The target is a non-canonical purine NTP pyrophosphatase from Vibrio: MKIVTSNQKKLGEFRRLLQDNSITAALGLDLKEVASDDPITVIKYKCLAAGEGCVVEDTVLEIDGECVTDIRYKLSELQDRSTPSRLSWITTLGLITNGTLSVYQGVILGDFKPCPILPNDAFGFDPYFKPDGSDSTLYELELLGDKDLYSARHKAITALKNGSRLLALPISEIPPWTGAWQNEE

The starting binder is a nanobody, numbered sequentially along its chain: QVQLVESGGGSVQPGGSLRLSCVVSGYISGIYYVGWFRQVPGKGLEWVSGIYLIGGKTYYADSVKGRFTISQDNAKNTVYLQMNSLKPEDTAMYYCAAYDLDSKGEDLTAYWGKGTQVTVSS

Predicted structure:
């Protein structure tokens, strides 16, 4: 199995959660992303570009039901809201096997938690994300060793491991993309 | 390459004032927050103040509220810490840290300056 990622932390999570240190990165692939709010559309075309036997990943953050294009422009505003914004981390995985695209997904819901004191060892958006079912942020949960219980990527990889597909379709049914692309600058 | 250069440290008497500067240069297209931290030898880092560069929201540790003011000058890519009514317990090495978050919120990187010494003694 090959994973299309340049992120060593993501590769490490795949190896750990699948219990398979033989998993390799598909290096040298710089996959363009289609411009779409639909994670399924994004993963379809990303998988087609990667080809057979490559796992492709896409993770998005939604705030109040809307996909975020640049979280940096929202952070100050989110700190001031009187009620916490609703958050969703959505991780989508795609894999083509024998001409069939299989899609797997993990979703974590939570509330925005203001973070006036940014930790000096913070990682990503974790200090701001308090998942449903916990009194702690993802940052605090990682310090406790409990983040896997509340990880969208962990849920998506578990679905992949268990064969619990969100959907499957023949790649012959996927039309050519005629819309815009996000990764072109 | 993101680079941070602190300046403005020095020695002052109690009750005095200093203004620290943190100049952020290089490729800075993800920097959204700058914090000031301080460290006394033998103790851990203490957060002092922070500013969100988009929107300008500021925060202060209780120990410095009313005495310190954080601000930014976008034209100079500079964050300031105005320190008034300085006390001997403010003596420390002061560091700025700039935080780079990618647009999707998946990766956060902190860049640190080398620090500037502040000494408050009679």
């Amino acid at each position: 199995m090959k994973i299309v990622t340049s992120n060593q932390k993501k590769l490490g999570e795949f190896r750990r959660l699948l219990q398979d240190n033989s998993i390799t990165a598909a290096l040298g692939l710089d996959l363009k992303e289609v411009a779409s709010d639909d994670p399924i559309t994004v993963i379809k075309y990303k998988c087609l570009a990667a080809g057979e036997g490559c796992v492709v990943e896409d993770t998005v953050l939604e705030i109040d039901g809307e996909c975020v294009t640049d979280i940096r422009y929202k952070l100050s505003e989110l700190q001031d809201r009187s009620t916490p914004s609703r958050l969703s981390w959505i991780t989508t995985l795609g894999l083509i096997t024998n001409g069939t695209l299989s899609v797997y997904q993990g979703v974590i819901l939570g509330d925005f938690k203001p973070c006036p004191i940014l930790p000096n060892d913070a990682f990503g958006f974790d200090p701001y994300f308090k998942p449903d079912g916990s009194d702690s942020t993802l940052y605090e949960l990682e310090l406790l060793g409990d983040k896997d219980l509340y990880s969208a990527r962990h849920k998506a990889i578990t679905a992949l491991k268990n064969g619990s597909r969100l959907l499957a379709l023949p790649i012959s049914e996927i039309p050519p993309w005629t819309g815009a692309w996000q990764n072109e600058e | 390459q993101v680079q941070l250069v602190e300046s403005g440290g020095g020695s002052v008497q109690p009750g005095g004032s200093l203004r620290l500067s943190c100049v952020v240069s290089g490729y800075i297209s993800g920097i959204y927050y700058v914090g000031w931290f301080r460290q006394v030898p033998g103790k851990g880092l203490e957060w002092v103040s922070g500013i969100y560069l988009i929107g300008g929201k500021t925060y202060y540790a209780d120990s410095v509220k009313g005495r310190f003011t954080i601000s930014q000058d976008n034209a100079k890519n500079t964050v300031y810490l105005q320190m008034n009514s300085l006390k001997p317990e403010d003596t420390a090495m002061y560091y700025c840290a700039a935080y780079d978050l990618d647009s999707k919120g998946e990766d956060l990187t902190a860049y640190w300056g080398k620090g500037t010494q502040v000494t408050v003694s009679s």

The site combines helices, strands and loops. The binder's CDR1 and CDR2 meet a largely helical stretch of the target from Ile71 to Asp80. CDR3 reaches a charged region that includes the target's Lys10, Glu33, Asp58 and Arg153, while the target loop from Pro114 to Phe125 touches both CDR and framework residues. All structures and binding outcomes here are computed estimates, and none has been measured. Each mutant is compared with the template, the best design so far.

The first mutant carries S29F in CDR1, where the serine's backbone hydrogen-bonds to the target's Arg72. Against the template, binding is predicted to be essentially unchanged. Phe29 only grazes Arg72, so the ring seems to find little to do, and the mutation is not kept.

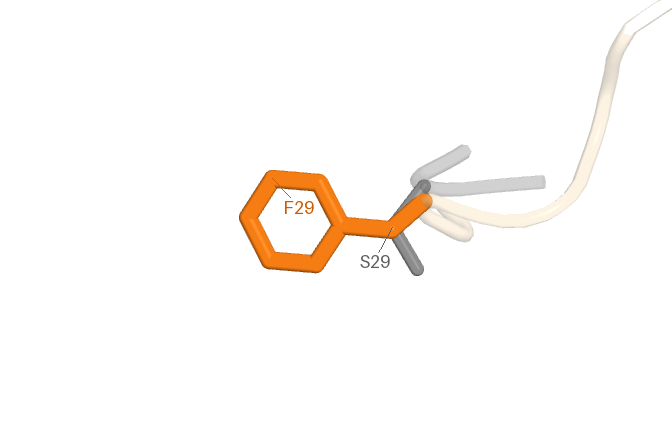
S29F, with the old side chain in gray and the new in orange; target residues, blue in these close-ups, are too distant to be drawn here. The close-ups each come from a single predicted structure, whose polar contacts are dashed; the discussion ignores those that don't recur across predictions.

E106N alters a CDR3 glutamate that forms salt bridges with the target's Lys10 and Arg153 and rests against Thr59 and Trp89, close to the like-charged Glu57. The mutant is likely a poorer binder than the template, which stays. Its position on the target cannot be modelled reliably. Asparagine is shorter and neutral, and losing the salt bridges probably costs more than is gained by relieving repulsion from Glu57.

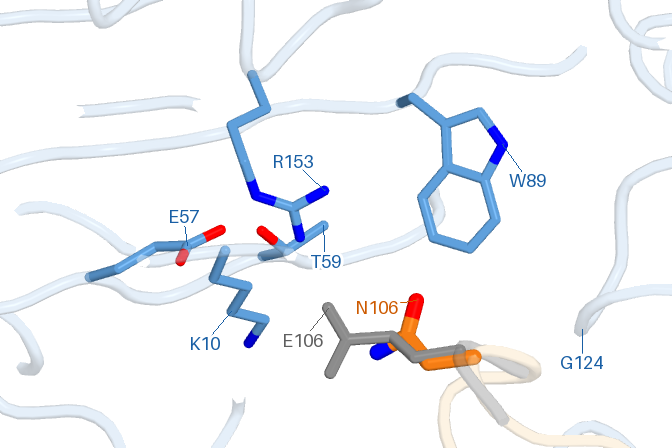
E106N with the target's Lys10, Glu57, Thr59, Trp89 and Arg153.

The next mutant combines Y52Q, Y99N and L108M. In CDR2, Tyr52 lies against the target's Leu75, Gln79 and Tyr128, hydrogen-bonding to the latter two and to the Cys115 backbone. In CDR3, Tyr99 touches Leu118 and bonds to the Pro119 backbone, while Leu108 covers Ala122 to Gly124. The template is expected to remain the better binder. No dependable complex emerges for the mutant. The loss of aromatic surface is a plausible cause, but the effects of the three mutations cannot be separated.

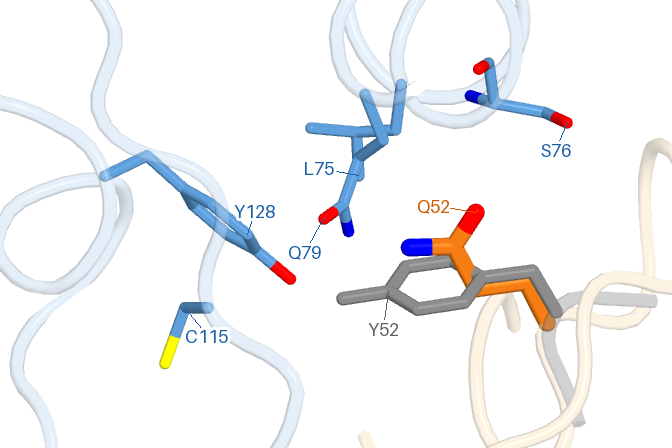
Y52Q with the target's Leu75, Ser76, Gln79, Cys115 and Tyr128.

L108P changes only the leucine lying over the target's Ala122, Phe123 and Gly124. It is predicted to make the binder less potent, and is dropped. The binding mode becomes uncertain. Proline offers less nonpolar reach and restricts the backbone, either of which could disturb the fit of CDR3.

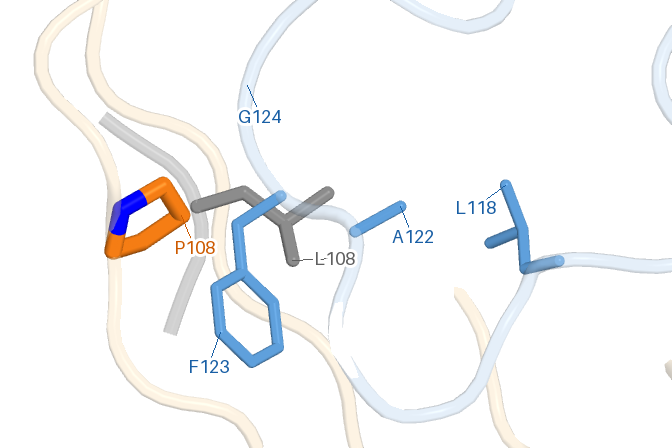
L108P beside the target's Leu118, Ala122, Phe123 and Gly124.

S29T, Y52K and A110R come together. They replace the serine bonded to the target's Arg72, the tyrosine set among Leu75, Gln79 and Tyr128, and a CDR3 alanine that brushes Asn120. Incorporating them is expected to reduce affinity sharply, so the template stands. The mutant has no trustworthy docked structure. A charged lysine may suit the tyrosine's partly nonpolar surroundings poorly, although the other mutations could contribute.

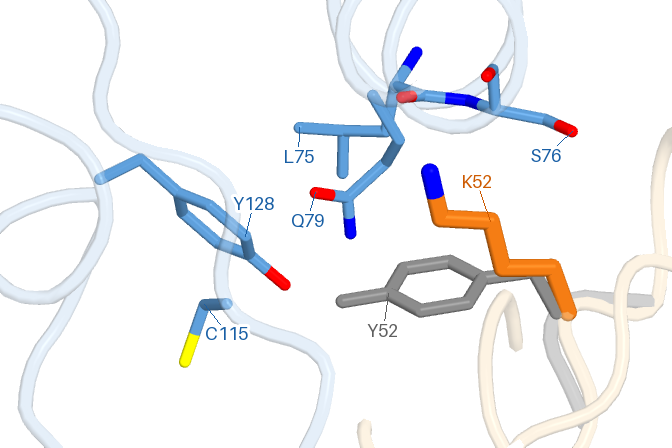
Y52K, laid onto the earlier design's pose, with the target's Leu75, Ser76, Gln79, Cys115 and Tyr128.

Y32V replaces a CDR1 tyrosine that leans on the target's Arg72 and Leu75 and hydrogen-bonds to Tyr128. Here the prediction is tighter binding, and the mutant becomes the template. Val32 gives up the hydrogen bond but keeps contact with Arg72 and Leu75. Elsewhere, the binder's Tyr33 gains contact with Pro116, Leu108 with Leu118, and Ala110 with Asn120. The smaller side chain may let the binder settle closer to this target loop.

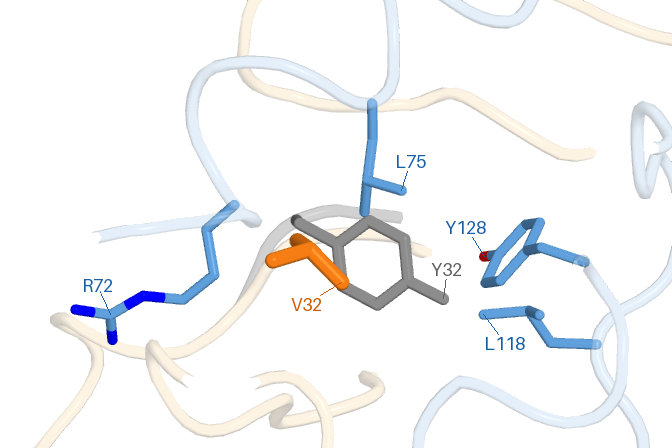
Y32V with the target's Arg72, Leu75, Leu118 and Tyr128.

S29F returns on this template, in which Ser29 makes only glancing contact with the target's Arg72. It is predicted to leave binding about where it was, and the serine stays. Phe29 now hydrogen-bonds to Arg72 through its backbone. That bond has appeared with either residue, which suggests that it owes little to the side chain.

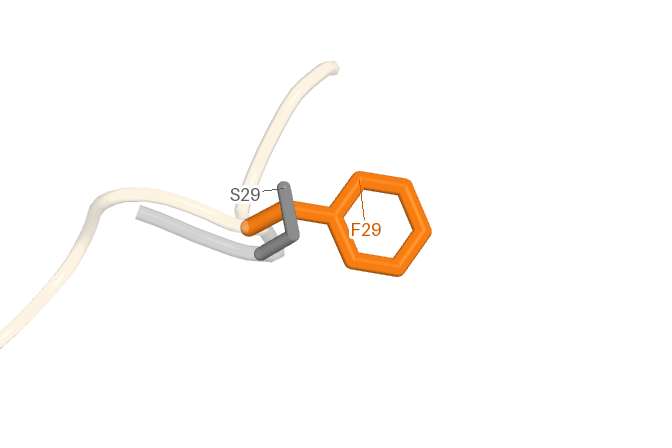
S29F, with no target residue near enough to be drawn.

Y52A removes the ring that contacts the target's Leu75, Gln79 and Tyr128, along with the hydroxyl available to Gln79, Tyr128 and the Cys115 backbone. The mutant is likely a far poorer binder and is discarded. It cannot be placed on the target with any assurance. This single mutation isolates Tyr52, whose combination of broad packing and hydrogen bonding appears to anchor the interface. Its loss could also account for the earlier glutamine and lysine mutants.

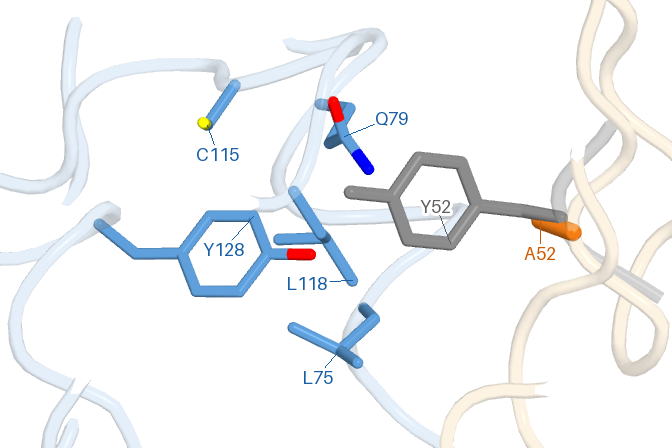
Y52A with the target's Leu75, Gln79, Cys115, Leu118 and Tyr128.

Another mutant joins K57Y, S103R and K104D. Lys57 in CDR2 forms a salt bridge with the target's Asp80. In CDR3, Ser103 touches Asp70 and pairs backbone to backbone with Ile71, and Lys104 forms salt bridges with Glu33 and Asp58. The template is expected to outperform this mutant, and is retained. Tyr57 spreads over Ser76, Gln79 and Asp80, hydrogen-bonding to the last. Arg103 keeps the serine's contacts and adds a hydrogen bond to Gln182 and a salt bridge to Glu184. Asp104, however, loses the lysine's salt bridges, and the binder's Glu106 trades a bond to Thr59 for a backbone bond to Gly124. Reversing the charge beside acidic target residues is the likeliest cost, though it is not tested alone.

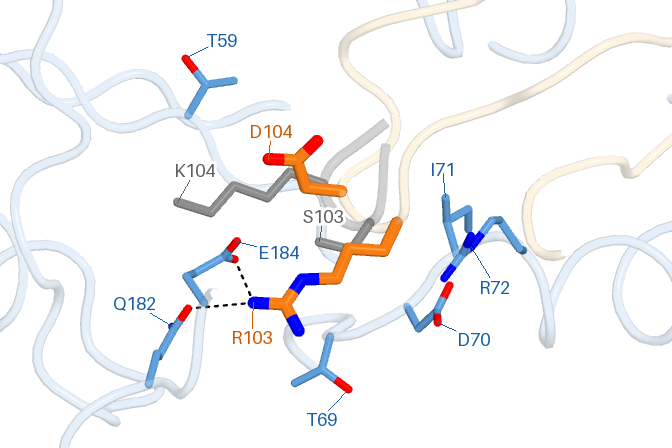
S103R and K104D with the target's Thr59, Asp70, Ile71, Gln182 and Glu184.

I54W enlarges a CDR2 residue that rests on the target's Arg72 and Tyr73. It is predicted to render the binder more potent, and is carried forward. Trp54 keeps Tyr73 but leaves Arg72, as does the binder's Leu101. The backbones of Trp54, Gly56 and Lys57 now hydrogen-bond to the target's Ser76, which Tyr52 also touches. The indole against Tyr73 may seat CDR2 more snugly along the helix.

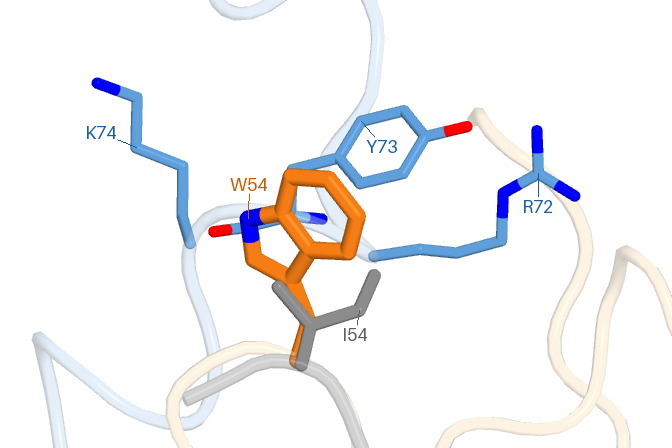
I54W with the target's Arg72, Tyr73 and Lys74.

S29F next appears with K57T and D107S. In the template, the Ser29 backbone bonds to the target's Arg72. Lys57 lies along Ser76, Gln79 and Asp80, with its backbone bond to Ser76 and salt bridge to Asp80, while Asp107 in CDR3 skims Asn7 and Gly124. The combination is expected to boost affinity, and all three mutations enter the template. Thr57 preserves the packing and backbone bond, and replaces the salt bridge with hydrogen bonds to Asp80 and to the side chain and backbone of Ser76. Phe29 and Ser107 hardly engage the target. The threonine's short-range bonding is an attractive explanation, but the credit cannot be assigned to it alone.

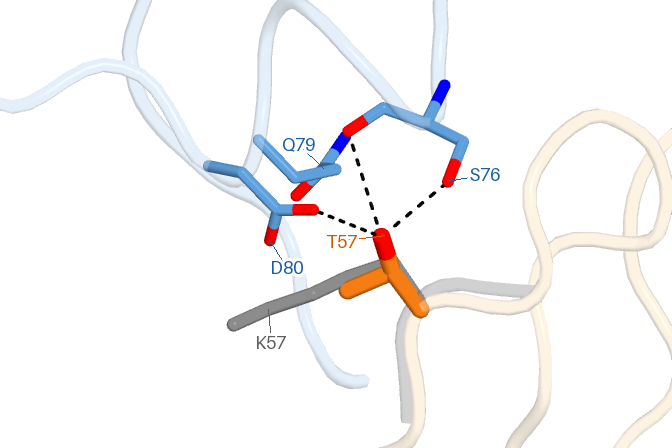
K57T with the target's Ser76, Gln79 and Asp80.

Y33L replaces a CDR1 tyrosine that touches the target's Pro116 and Leu118 and hydrogen-bonds to the Pro116 backbone. The models show binding holding steady, and the mutation is not adopted. Leu33 retains only Leu118, and the binder's Tyr99 loses a hydrogen bond to Asn120. New contacts from the binder's Phe37 to Ile117 and Leu108 to Leu118 may compensate.

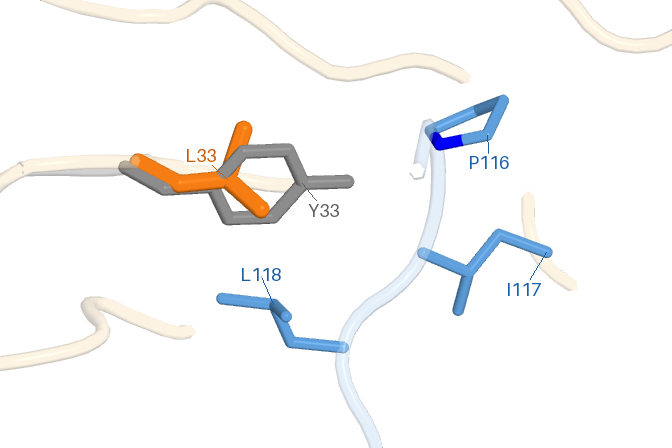
Y33L with the target's Pro116, Ile117 and Leu118.

T57L, Y59V and S103W are made together. Thr57 bonds to the target's Ser76 and Asp80, Tyr59 in CDR2 bonds to Gln79 and lies against it and Pro116, and Ser103 adjoins Asp70 and Ile71. Against the template, they are predicted to give a much poorer binder, and none is kept. The complex is too uncertain to show contacts. Leucine and valine lack hydrogen-bonding side chains, and tryptophan may crowd its neighbours, but the blame cannot be apportioned.

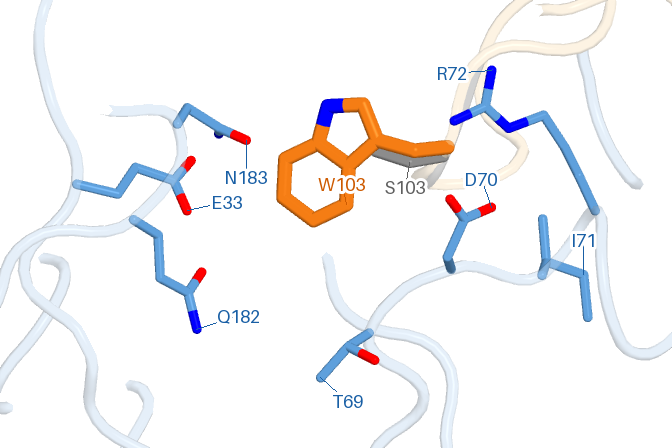
S103W with the target's Glu33, Asp70, Ile71, Gln182 and Asn183.

V32L, Y59V and L101A change the valine against the target's Arg72 and Leu75, the tyrosine against Gln79 and Pro116, and a CDR3 leucine touching Gly124. This mutant likely binds far less well, leaving the template in place. No reliable arrangement is found for it. Y59V is shared with the preceding mutant, which casts suspicion on the loss of that tyrosine without establishing it as the cause.

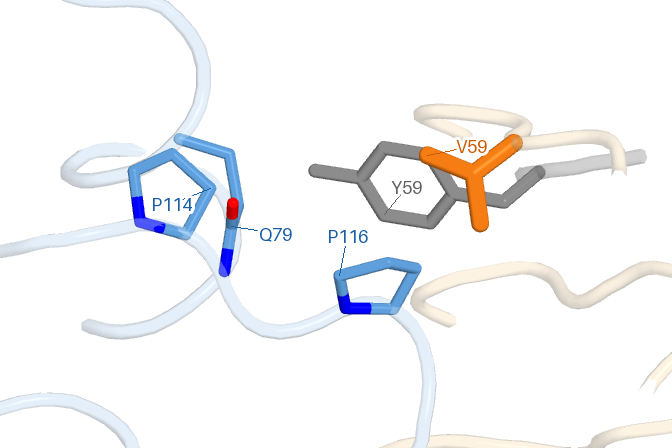
Y59V with the target's Gln79, Pro114 and Pro116.

V32Y, W54I and D100E form the next mutant. Val32 contacts the target's Arg72 and Leu75, Trp54 rests on Tyr73 with a backbone bond to Ser76, and Asp100 in CDR3 has no steady partner. The template is expected to be much the better binder, and stays. Tyr32 recovers its bond to Tyr128 and touches Leu118, Ile54 regains Arg72, and Glu100 remains unengaged. Despite added bonds to Gln79 and Arg72, the binder's Tyr52 loses contact with Ser76, and Thr57 its packing against Gln79 and Asp80. Undoing two individually favorable mutations probably loosens the fit along the helix, although D100E may contribute.

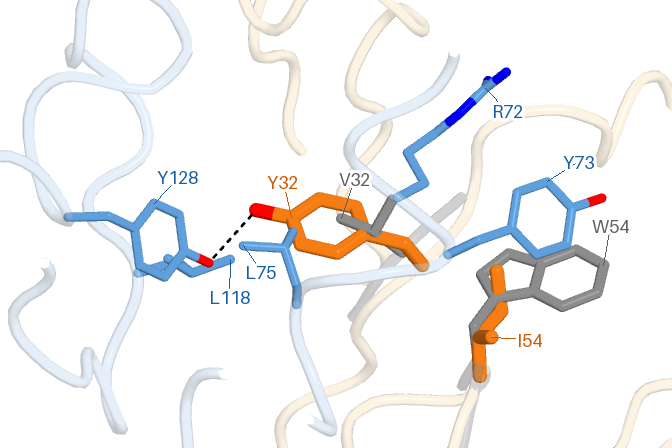
V32Y and W54I with the target's Arg72, Tyr73, Leu75, Leu118 and Tyr128.

The best design overall carries S29F, Y32V, I54W, K57T and D107S. It has a confidently modelled interface and is predicted to bind far better than the starting nanobody: QVQLVESGGGSVQPGGSLRLSCVVSGYIFGIVYVGWFRQVPGKGLEWVSGIYLWGGTTYYADSVKGRFTISQDNAKNTVYLQMNSLKPEDTAMYYCAAYDLDSKGESLTAYWGKGTQVTVSS

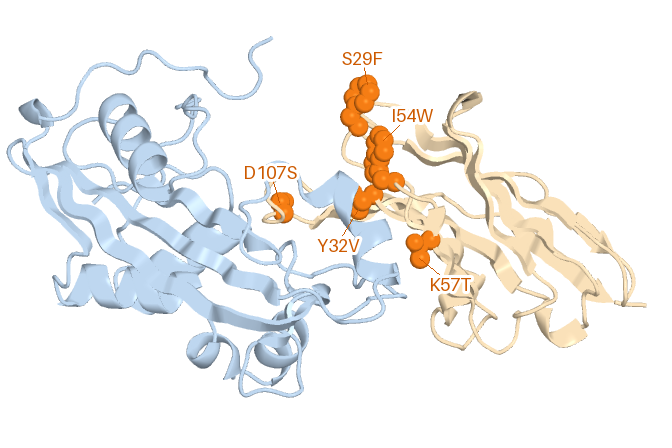
The final complex, with the target in pale blue, the binder in pale orange and the side chains that differ from the start as orange spheres.

The predictions favor a binder that fits closely along the target's Arg72 to Asp80 helix. They call for tyrosine at binder position 52, among Leu75, Gln79 and Tyr128, a compact valine at 32, and tryptophan at 54 against Tyr73. Threonine at 57, bonding to Ser76 and Asp80, and tyrosine at 59, over Gln79 and Pro116, also appear suitable, on evidence from combined mutations only. In CDR3, they favor glutamate at 106 for Lys10 and Arg153, leucine at 108 beside Gly124, and probably lysine at 104 for Glu33 and Asp58. Position 29 accepts serine or phenylalanine, and 33 accepts tyrosine or leucine. The changes to avoid are removing the ring at 52, neutralizing 106, placing proline at 108 and, less certainly, making 104 acidic or shrinking 59.